A binder to this site on a Clostridium phage major tail protein of the phi13 family had to satisfy two kinds of chemistry. The strands exposed acidic and polar side chains, which are costly to bury without partners, while an adjoining loop offered hydrophobic groups. The binder was a nanobody, numbered here sequentially along its chain. All structures were computed, and whether a substitution strengthened, weakened or preserved binding was likewise calculated rather than measured.

Target: MAEARKKQGCRSCMVAFWNEEGTEFLAPEPIKDLEELQYQYTYAEGNNYADNVQNIYVKKPTGANITLTFSDIKSKLAAKMLGKKNKKGGTTTNVKDQPPRVAILFQETYSDGSYENKVFYNVKLSMDENSNKTAGENIEFTSKTITGRALPFSNGTVDGDIDFSLDSADPDVDTNKLQKFFEKVRFLDEEVA

Starting nanobody: QVQLVETGGGLVQPGGSLRLSCTASGFTIGYGSMNWVRQAPGKGLEWLSRIAQFRGITKYADSVKGRFTISRDNAKNTLYLQMNSLQPDDTAVYFCARVEYDFNKKRLADDSWGQGTQVTVSS

Here is the predicted structure of the unmutated complex.
Amino acid sequence: MAEARKKQGCRSCMVAFWNEEGTEFLAPEPIKDLEELQYQYTYAEGNNYADNVQNIYVKKPTGANITLTFSDIKSKLAAKMLGKKNKKGGTTTNVKDQPPRVAILFQETYSDGSYENKVFYNVKLSMDENSNKTAGENIEFTSKTITGRALPFSNGTVDGDIDFSLDSADPDVDTNKLQKFFEKVRFLDEEVA
Amino acid sequence: QVQLVETGGGLVQPGGSLRLSCTASGFTIGYGSMNWVRQAPGKGLEWLSRIAQFRGITKYADSVKGRFTISRDNAKNTLYLQMNSLQPDDTAVYFCARVEYDFNKKRLADDSWGQGTQVTVSS
């Protein structure tokens, strides 16, 4: 009997910013010094009526919580992801800081050698002020955690998508799009040569 | 249900080497930051090393840098600590610990620890 594949880890995490006009994503950039990525989908629960019948219980996805954990977040890229000014290694915290919307791309790997490429389209990130506290006062597992939320994304190509993924184990997968996944932010109905 | 089990401790002479293992169940070891921590007799807990989820990033406390090496084998779901040039001051109970962000508590959680394995460095 065959065992189900197990997730082994993540790799290839990248961030894509919008152009200045806010009309398209720029090329993804590697997130160096990233120690950990976690995410958890969120849902809203509700009742719906249909055709004069009783309640239909529905659990609708609303987005995902995401975290990025770094050994050090003094980098120029980290400041940009948080919407902070950075100049010659200097960084400020300003009351007018506005984190940009970004796409987060990454790959999940599995025990059978397969993988899944994934993008969250519409993520806003912020610094976690309650950061890296640990049990007891004798040990400090020091890392810096940036938290954020992936929300539904809409443009002329997609409407309400939180994420998009391609699974290498799917026999019908678009292999060109799978192989070129990290070259740009990809969409389900996009054709890739 | 997360479970961590350390093995590989024992008695070793000064200058010797040991390799500790930490086998995980209930989670995939590559999806978390994994740490080694020790507690010497009559002393508090001391963080030693961390291996990150991404790109094999590793960190070490100054007290063990150059002598200890953290690694993992994702296929075996096992974390390792290779300890070389051991000295009597390295005598301690050694623990592995998972540190992961807890979305409910909105902070890093460190409540997944093994039971520890004793290392004794003595003539």

In the starting model, CDR1 lay along target K7 to C10, CDR2 met the stretch around target E35, and CDR3 spread across the strands. Framework residues covered target I139 and F141. Each round altered the template, meaning the best design up to that point, and was compared with it.

Round 1 combined F54->M in CDR2 with R107->K and L108->E in CDR3. F54 had rested on target C10, R11, C13 and L34 to L37, with a backbone hydrogen bond to E35. R107 had grazed target N130, S131 and K133, and L108 had lain against target N132. The variant was expected to be a weaker binder. It could not be placed reliably on the target. An added carboxylate may have suited this acidic site poorly, but no single substitution could be blamed.

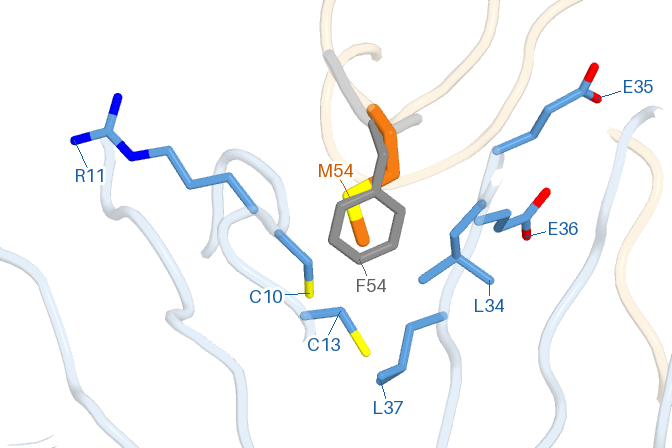
F54->M is shown beside target C10, R11, C13 and L34 to L37, with the old side chain gray, the new one orange and target residues blue. Only one of the repeated predictions is pictured each time, with dashes for its possible hydrogen bonds; the text counts only contacts that most of the models share.

Round 2 made Y101->R in CDR3. The tyrosine had covered target T67, T145 and T147, hydrogen bonding to D128 and, through its backbone, to Q38. A much weaker binder was expected. No dependable arrangement emerged, which suggested that a flexible, charged side chain could not stand in for a flat ring over these threonines.

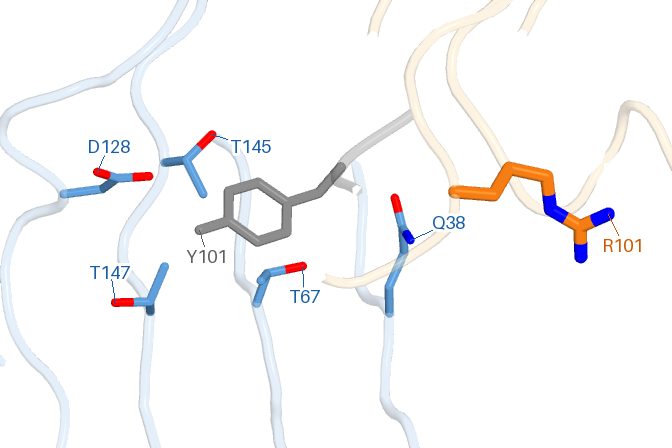
Y101->R is overlaid on the template's pose near target Q38, T67, D128, T145 and T147.

Round 3 paired G30->N in CDR1 with E100->L in CDR3. G30 had only brushed target Q8 and G9, as E100 had target E36 and Q38. This design was expected to be a stronger binder and became the template. L100 settled against target Q38 while N30 stayed peripheral. Binder Q53 reached target G9, although binder Y31 lost its packing on G9 and C10 and its hydrogen bond to target E108. Removing a negative charge near target E36 plausibly helped, but neither substitution was tested alone.

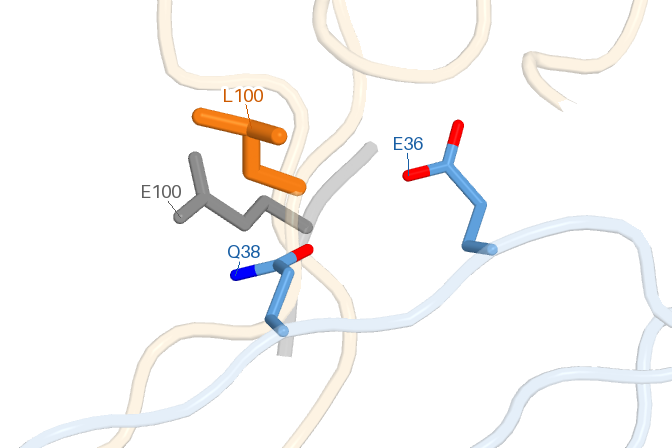
E100->L is shown with target E36 and Q38.

In round 4, G26->S accompanied L108->I. G26 had been at the fringe of target K6, and L108 now only skimmed target T69, T134, S143 and T145. The pair was expected to give a much weaker binder. Its position was uncertain, and such light contacts did not explain so large a loss.

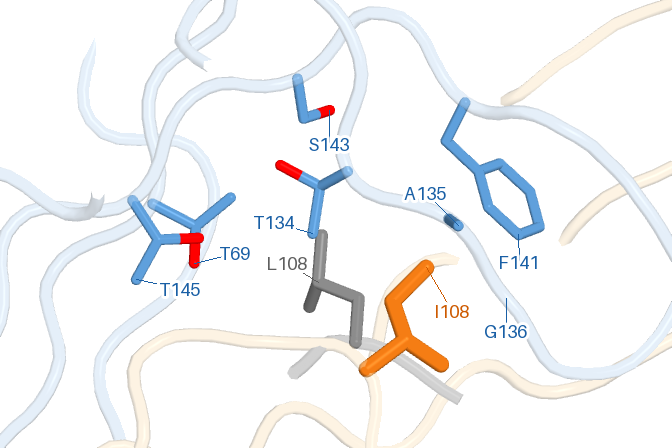
L108->I is overlaid on the template's pose among target T69, T134, F141, S143 and T145.

Round 5 brought together A52->Y in CDR2, L100->T and L108->V. A52 had sat against target E35 and L100 against Q38, while L108 had lightly touched the patch around target T69. The expectation was a far weaker binder. No trustworthy complex was obtained. Tyrosine may have been too large for the alanine's space, though shortening either leucine could also have mattered.

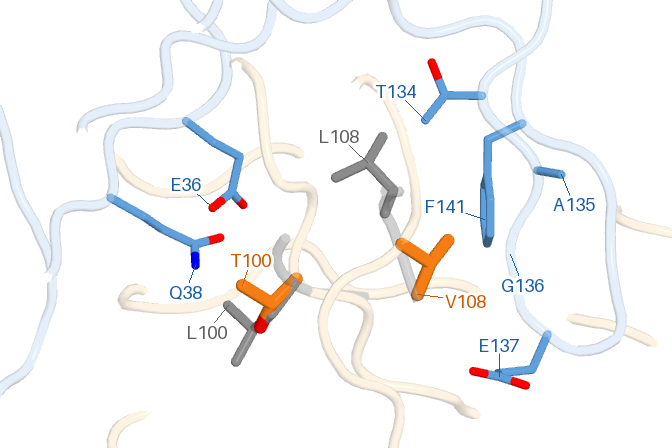
L108->V and L100->T are overlaid on the template's pose near target E36, Q38, T134 and F141.

Round 6 tested N35->V, at a CDR1 residue that had leaned on target F141. The result was expected to be a weaker binder. V35 made no lasting contact, and binder V99 also left F141. Binder R50 moved onto that ring, and binder S33 and K59 gained hydrogen bonds to target E36 and T142, respectively. Fit beside the ring apparently mattered more than added hydrophobicity.

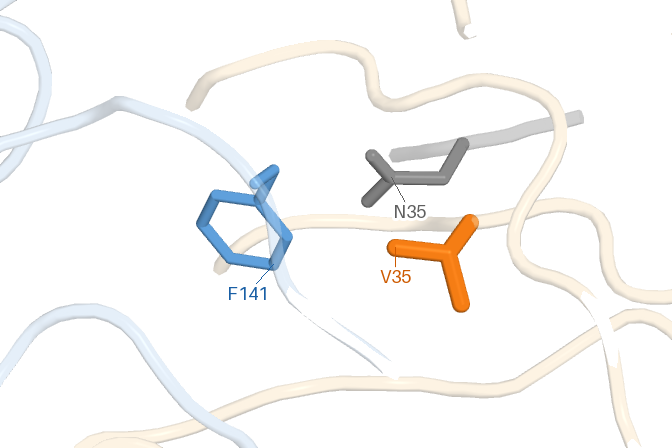
N35->V is shown beside target F141.

Round 7 introduced T28->N, Y101->R and F103->Y. In CDR1, T28 had hydrogen bonded to the backbone of target K7 and Q8. In CDR3, Y101 had covered the target's threonine patch, and F103 had lain across target Q38, Y39, Q40, N65 and T67. This combination was expected to be a much weaker binder. It had no well-defined placement. Y101->R had done similar harm alone, so little could be inferred about its companions.

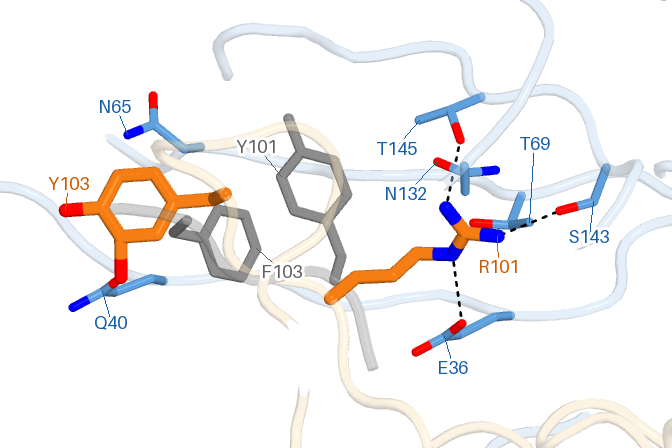
Y101->R and F103->Y are shown with target E36, Q40, N65, T69 and T145.

Round 8 joined N35->F, R50->S and K105->Y. N35 had touched target F141. R50 in CDR2 had formed a salt bridge with target E35 and a hydrogen bond to S143, and K105 in CDR3 had paired with target E137. A far weaker binder was expected, and its contacts could not be assigned. Losing the positive partners of these glutamates was a likely cause, possibly compounded by crowding at target F141.

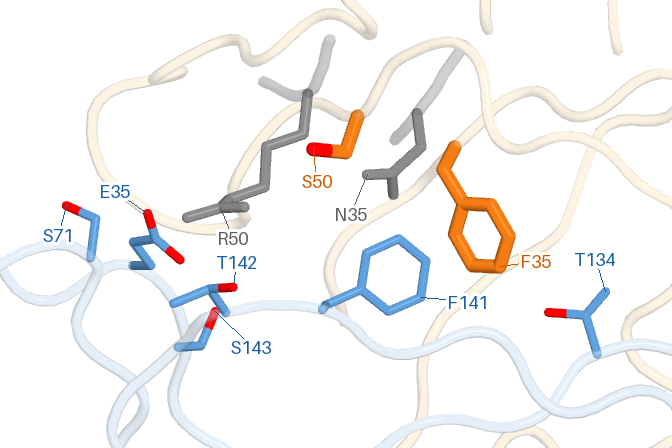
R50->S and N35->F are shown near target E35, S71, F141, T142 and S143.

Round 9 made S33->N in CDR1 along with Y101->H. The backbone of S33 had hydrogen bonded to target E36, and that of Y101 to target Q38, with its ring over the threonines. The variant was expected to be a much weaker binder. The model did not settle on a binding mode. The smaller, more polar histidine may have covered the threonines poorly, though S33->N could have contributed.

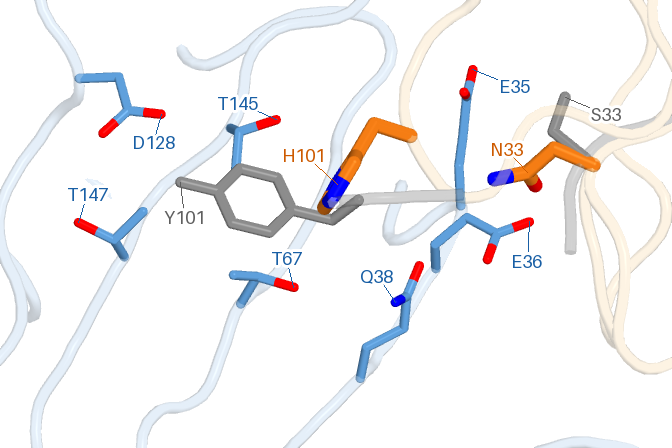
Y101->H and S33->N are overlaid on the template's pose near target E36, Q38, T67, T145 and T147.

Round 10 tried L100->K, where leucine had rested on target Q38. The design was expected to be a comparable binder, and the template kept leucine. Lysine preserved the packing and added a hydrogen bond to Q38. Its long aliphatic stem probably did the leucine's job, with the new bond bringing little net gain.

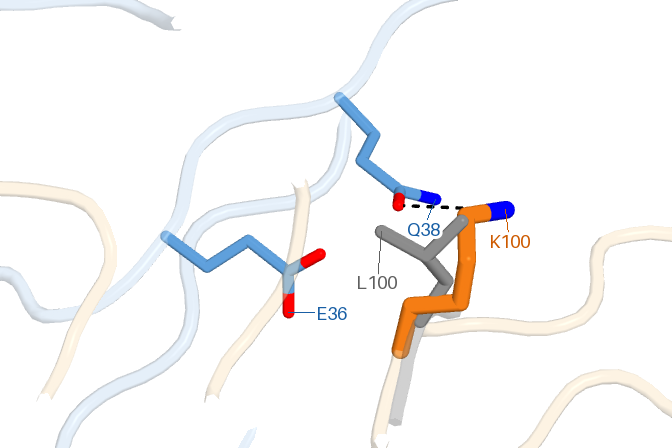
L100->K is shown with target E36 and Q38.

Round 11 made D110->H in CDR3, where aspartate had hydrogen bonded to target N138, including its backbone. Binding was expected to be about as strong as before, so the template stayed. Histidine instead lay against target T134 and I139. Binder R107 and the backbone of L108 engaged target A135, and binder R50 reached target F141. One way of holding this loop seemed to have replaced another of similar worth.

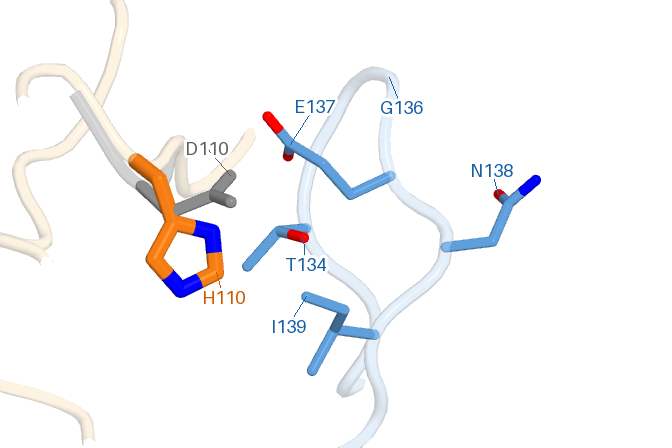
D110->H is shown beside target T134 and G136 to I139.

Round 12 coupled R50->S with K106->L in CDR3. R50 had bonded to target E35 and S143, whereas K106 had scarcely reached target D128. Together they were expected to yield a much weaker binder. No reliable complex was found. Because K106 had made so little contact, the lost salt bridge to E35 was the likelier cause, in keeping with round 8.

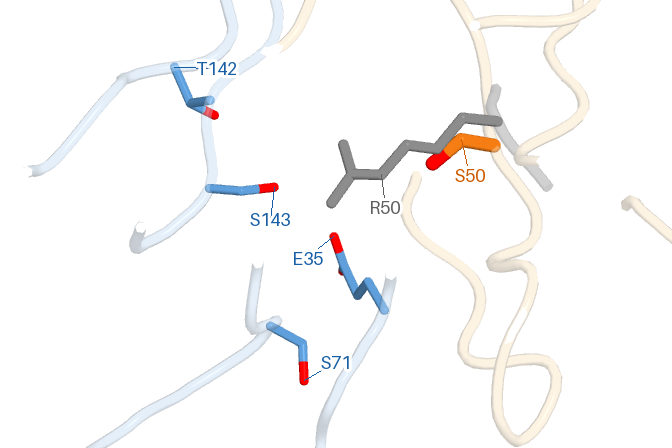
R50->S is shown with target E35, S71, T142 and S143.

Round 13 tested F54->I. The phenylalanine had spanned target C10, R11, C13 and L34 to L37. This variant was expected to be a much stronger binder and became the template. Isoleucine kept target C10, L34, E35 and E36, including the backbone bond to E35, but gave up R11, C13 and L37. Binder R50 gained target F141, and the backbone bond of binder Y101 moved from target Q38 to E36. A compact, beta-branched residue may have fitted better and favored the extended backbone that pairs with this strand, a preference the methionine of round 1 would largely have lacked.

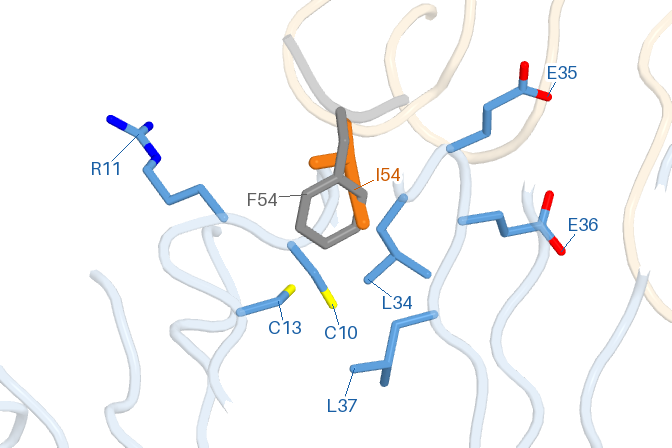
F54->I is shown among target C10, R11, C13 and L34 to L37.

Round 14 combined Y31->T in CDR1 with L108->D. Y31 had pressed on target K7 and hydrogen bonded to Q38 and the backbone of Q8. L108 had loosely bordered target E36, T69 and nearby residues. The outcome was expected to be a far weaker binder. T31 only grazed the tyrosine's partners, and D108 found no stable contact. Binder R50, Q53 and Y101 lost their links to target F141, G9 and E36, respectively, despite gains by binder S33 and F103. Lost aromatic packing and a new acid near target E36 were both plausible causes.

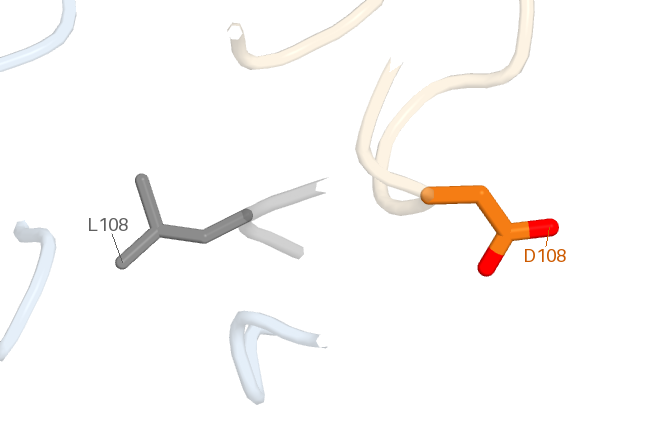
L108->D is shown with the old binder overlaid on the new pose and no target residue near enough to draw.

Round 15 made T28->N, Q53->S and D110->V. T28 had touched target K6 and Q8 and bonded to the K7 backbone. Q53 in CDR2 had contacted target G9 and E36 and bonded to the backbones of E35 and L37. D110 now sat near the like charge of target E137. A stronger binder was expected, and all three substitutions were kept. N28 lay against target K7 and Q8, S53 retained only the backbone bond to target E35, and V110 met target F141. Binder N35 regained F141, binder R50 traded that ring for a hydrogen bond to target T142, and binder Y101 bonded to target Q38 again. Exchanging repulsion for hydrophobic contact may have helped, although the credit could not be divided.

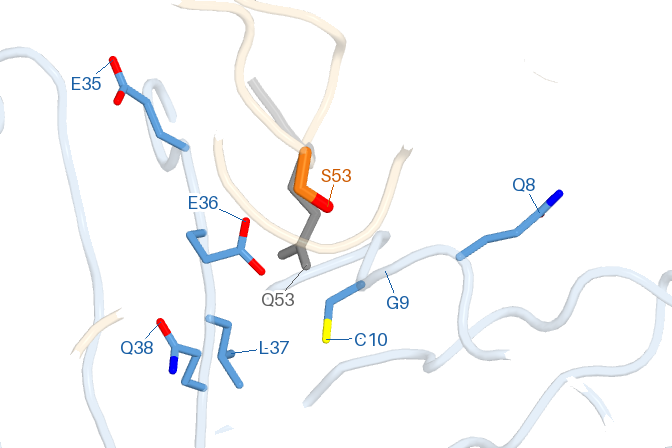
Q53->S is shown with target Q8 to C10 and E35 to Q38.

The best design carried T28->N, G30->N, Q53->S, F54->I, E100->L and D110->V, and was expected to be a much stronger binder than the start.

Final nanobody: QVQLVETGGGLVQPGGSLRLSCTASGFNINYGSMNWVRQAPGKGLEWLSRIASIRGITKYADSVKGRFTISRDNAKNTLYLQMNSLQPDDTAVYFCARVLYDFNKKRLAVDSWGQGTQVTVSS

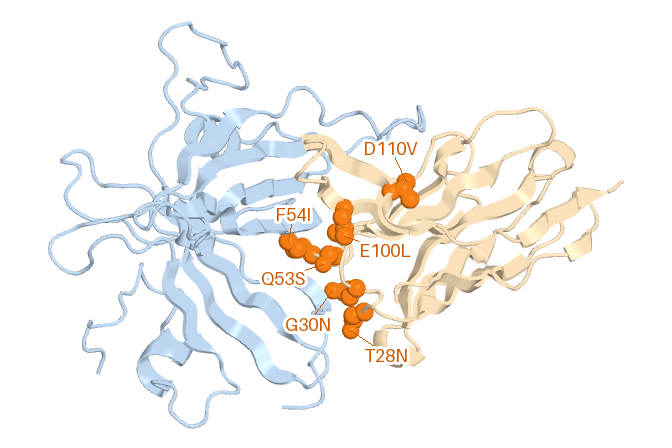
The whole final complex is shown with the target pale blue, the binder pale orange and side chains that differ from the start as orange spheres.

Overall, the predictions favored a binder whose backbone at positions 53 and 54 paired with target E35, with a compact isoleucine at 54 and arginine at 50 to meet that glutamate's charge. They favored tyrosine at 101 over the target's threonines, with binder F103 alongside. Target F141 was enclosed by binder N35, W47, V99 and V110, and target I139 by binder L45 and W113. Position 100 accepted leucine or lysine against target Q38, and position 110 tolerated varied chemistry.

The clearest substitutions to avoid were Y101->R and N35->V. Every variant that replaced binder Y31, R50, A52 or L108 was also expected to be weaker, including those that put an acid at 108, though these substitutions were only ever tested in combination.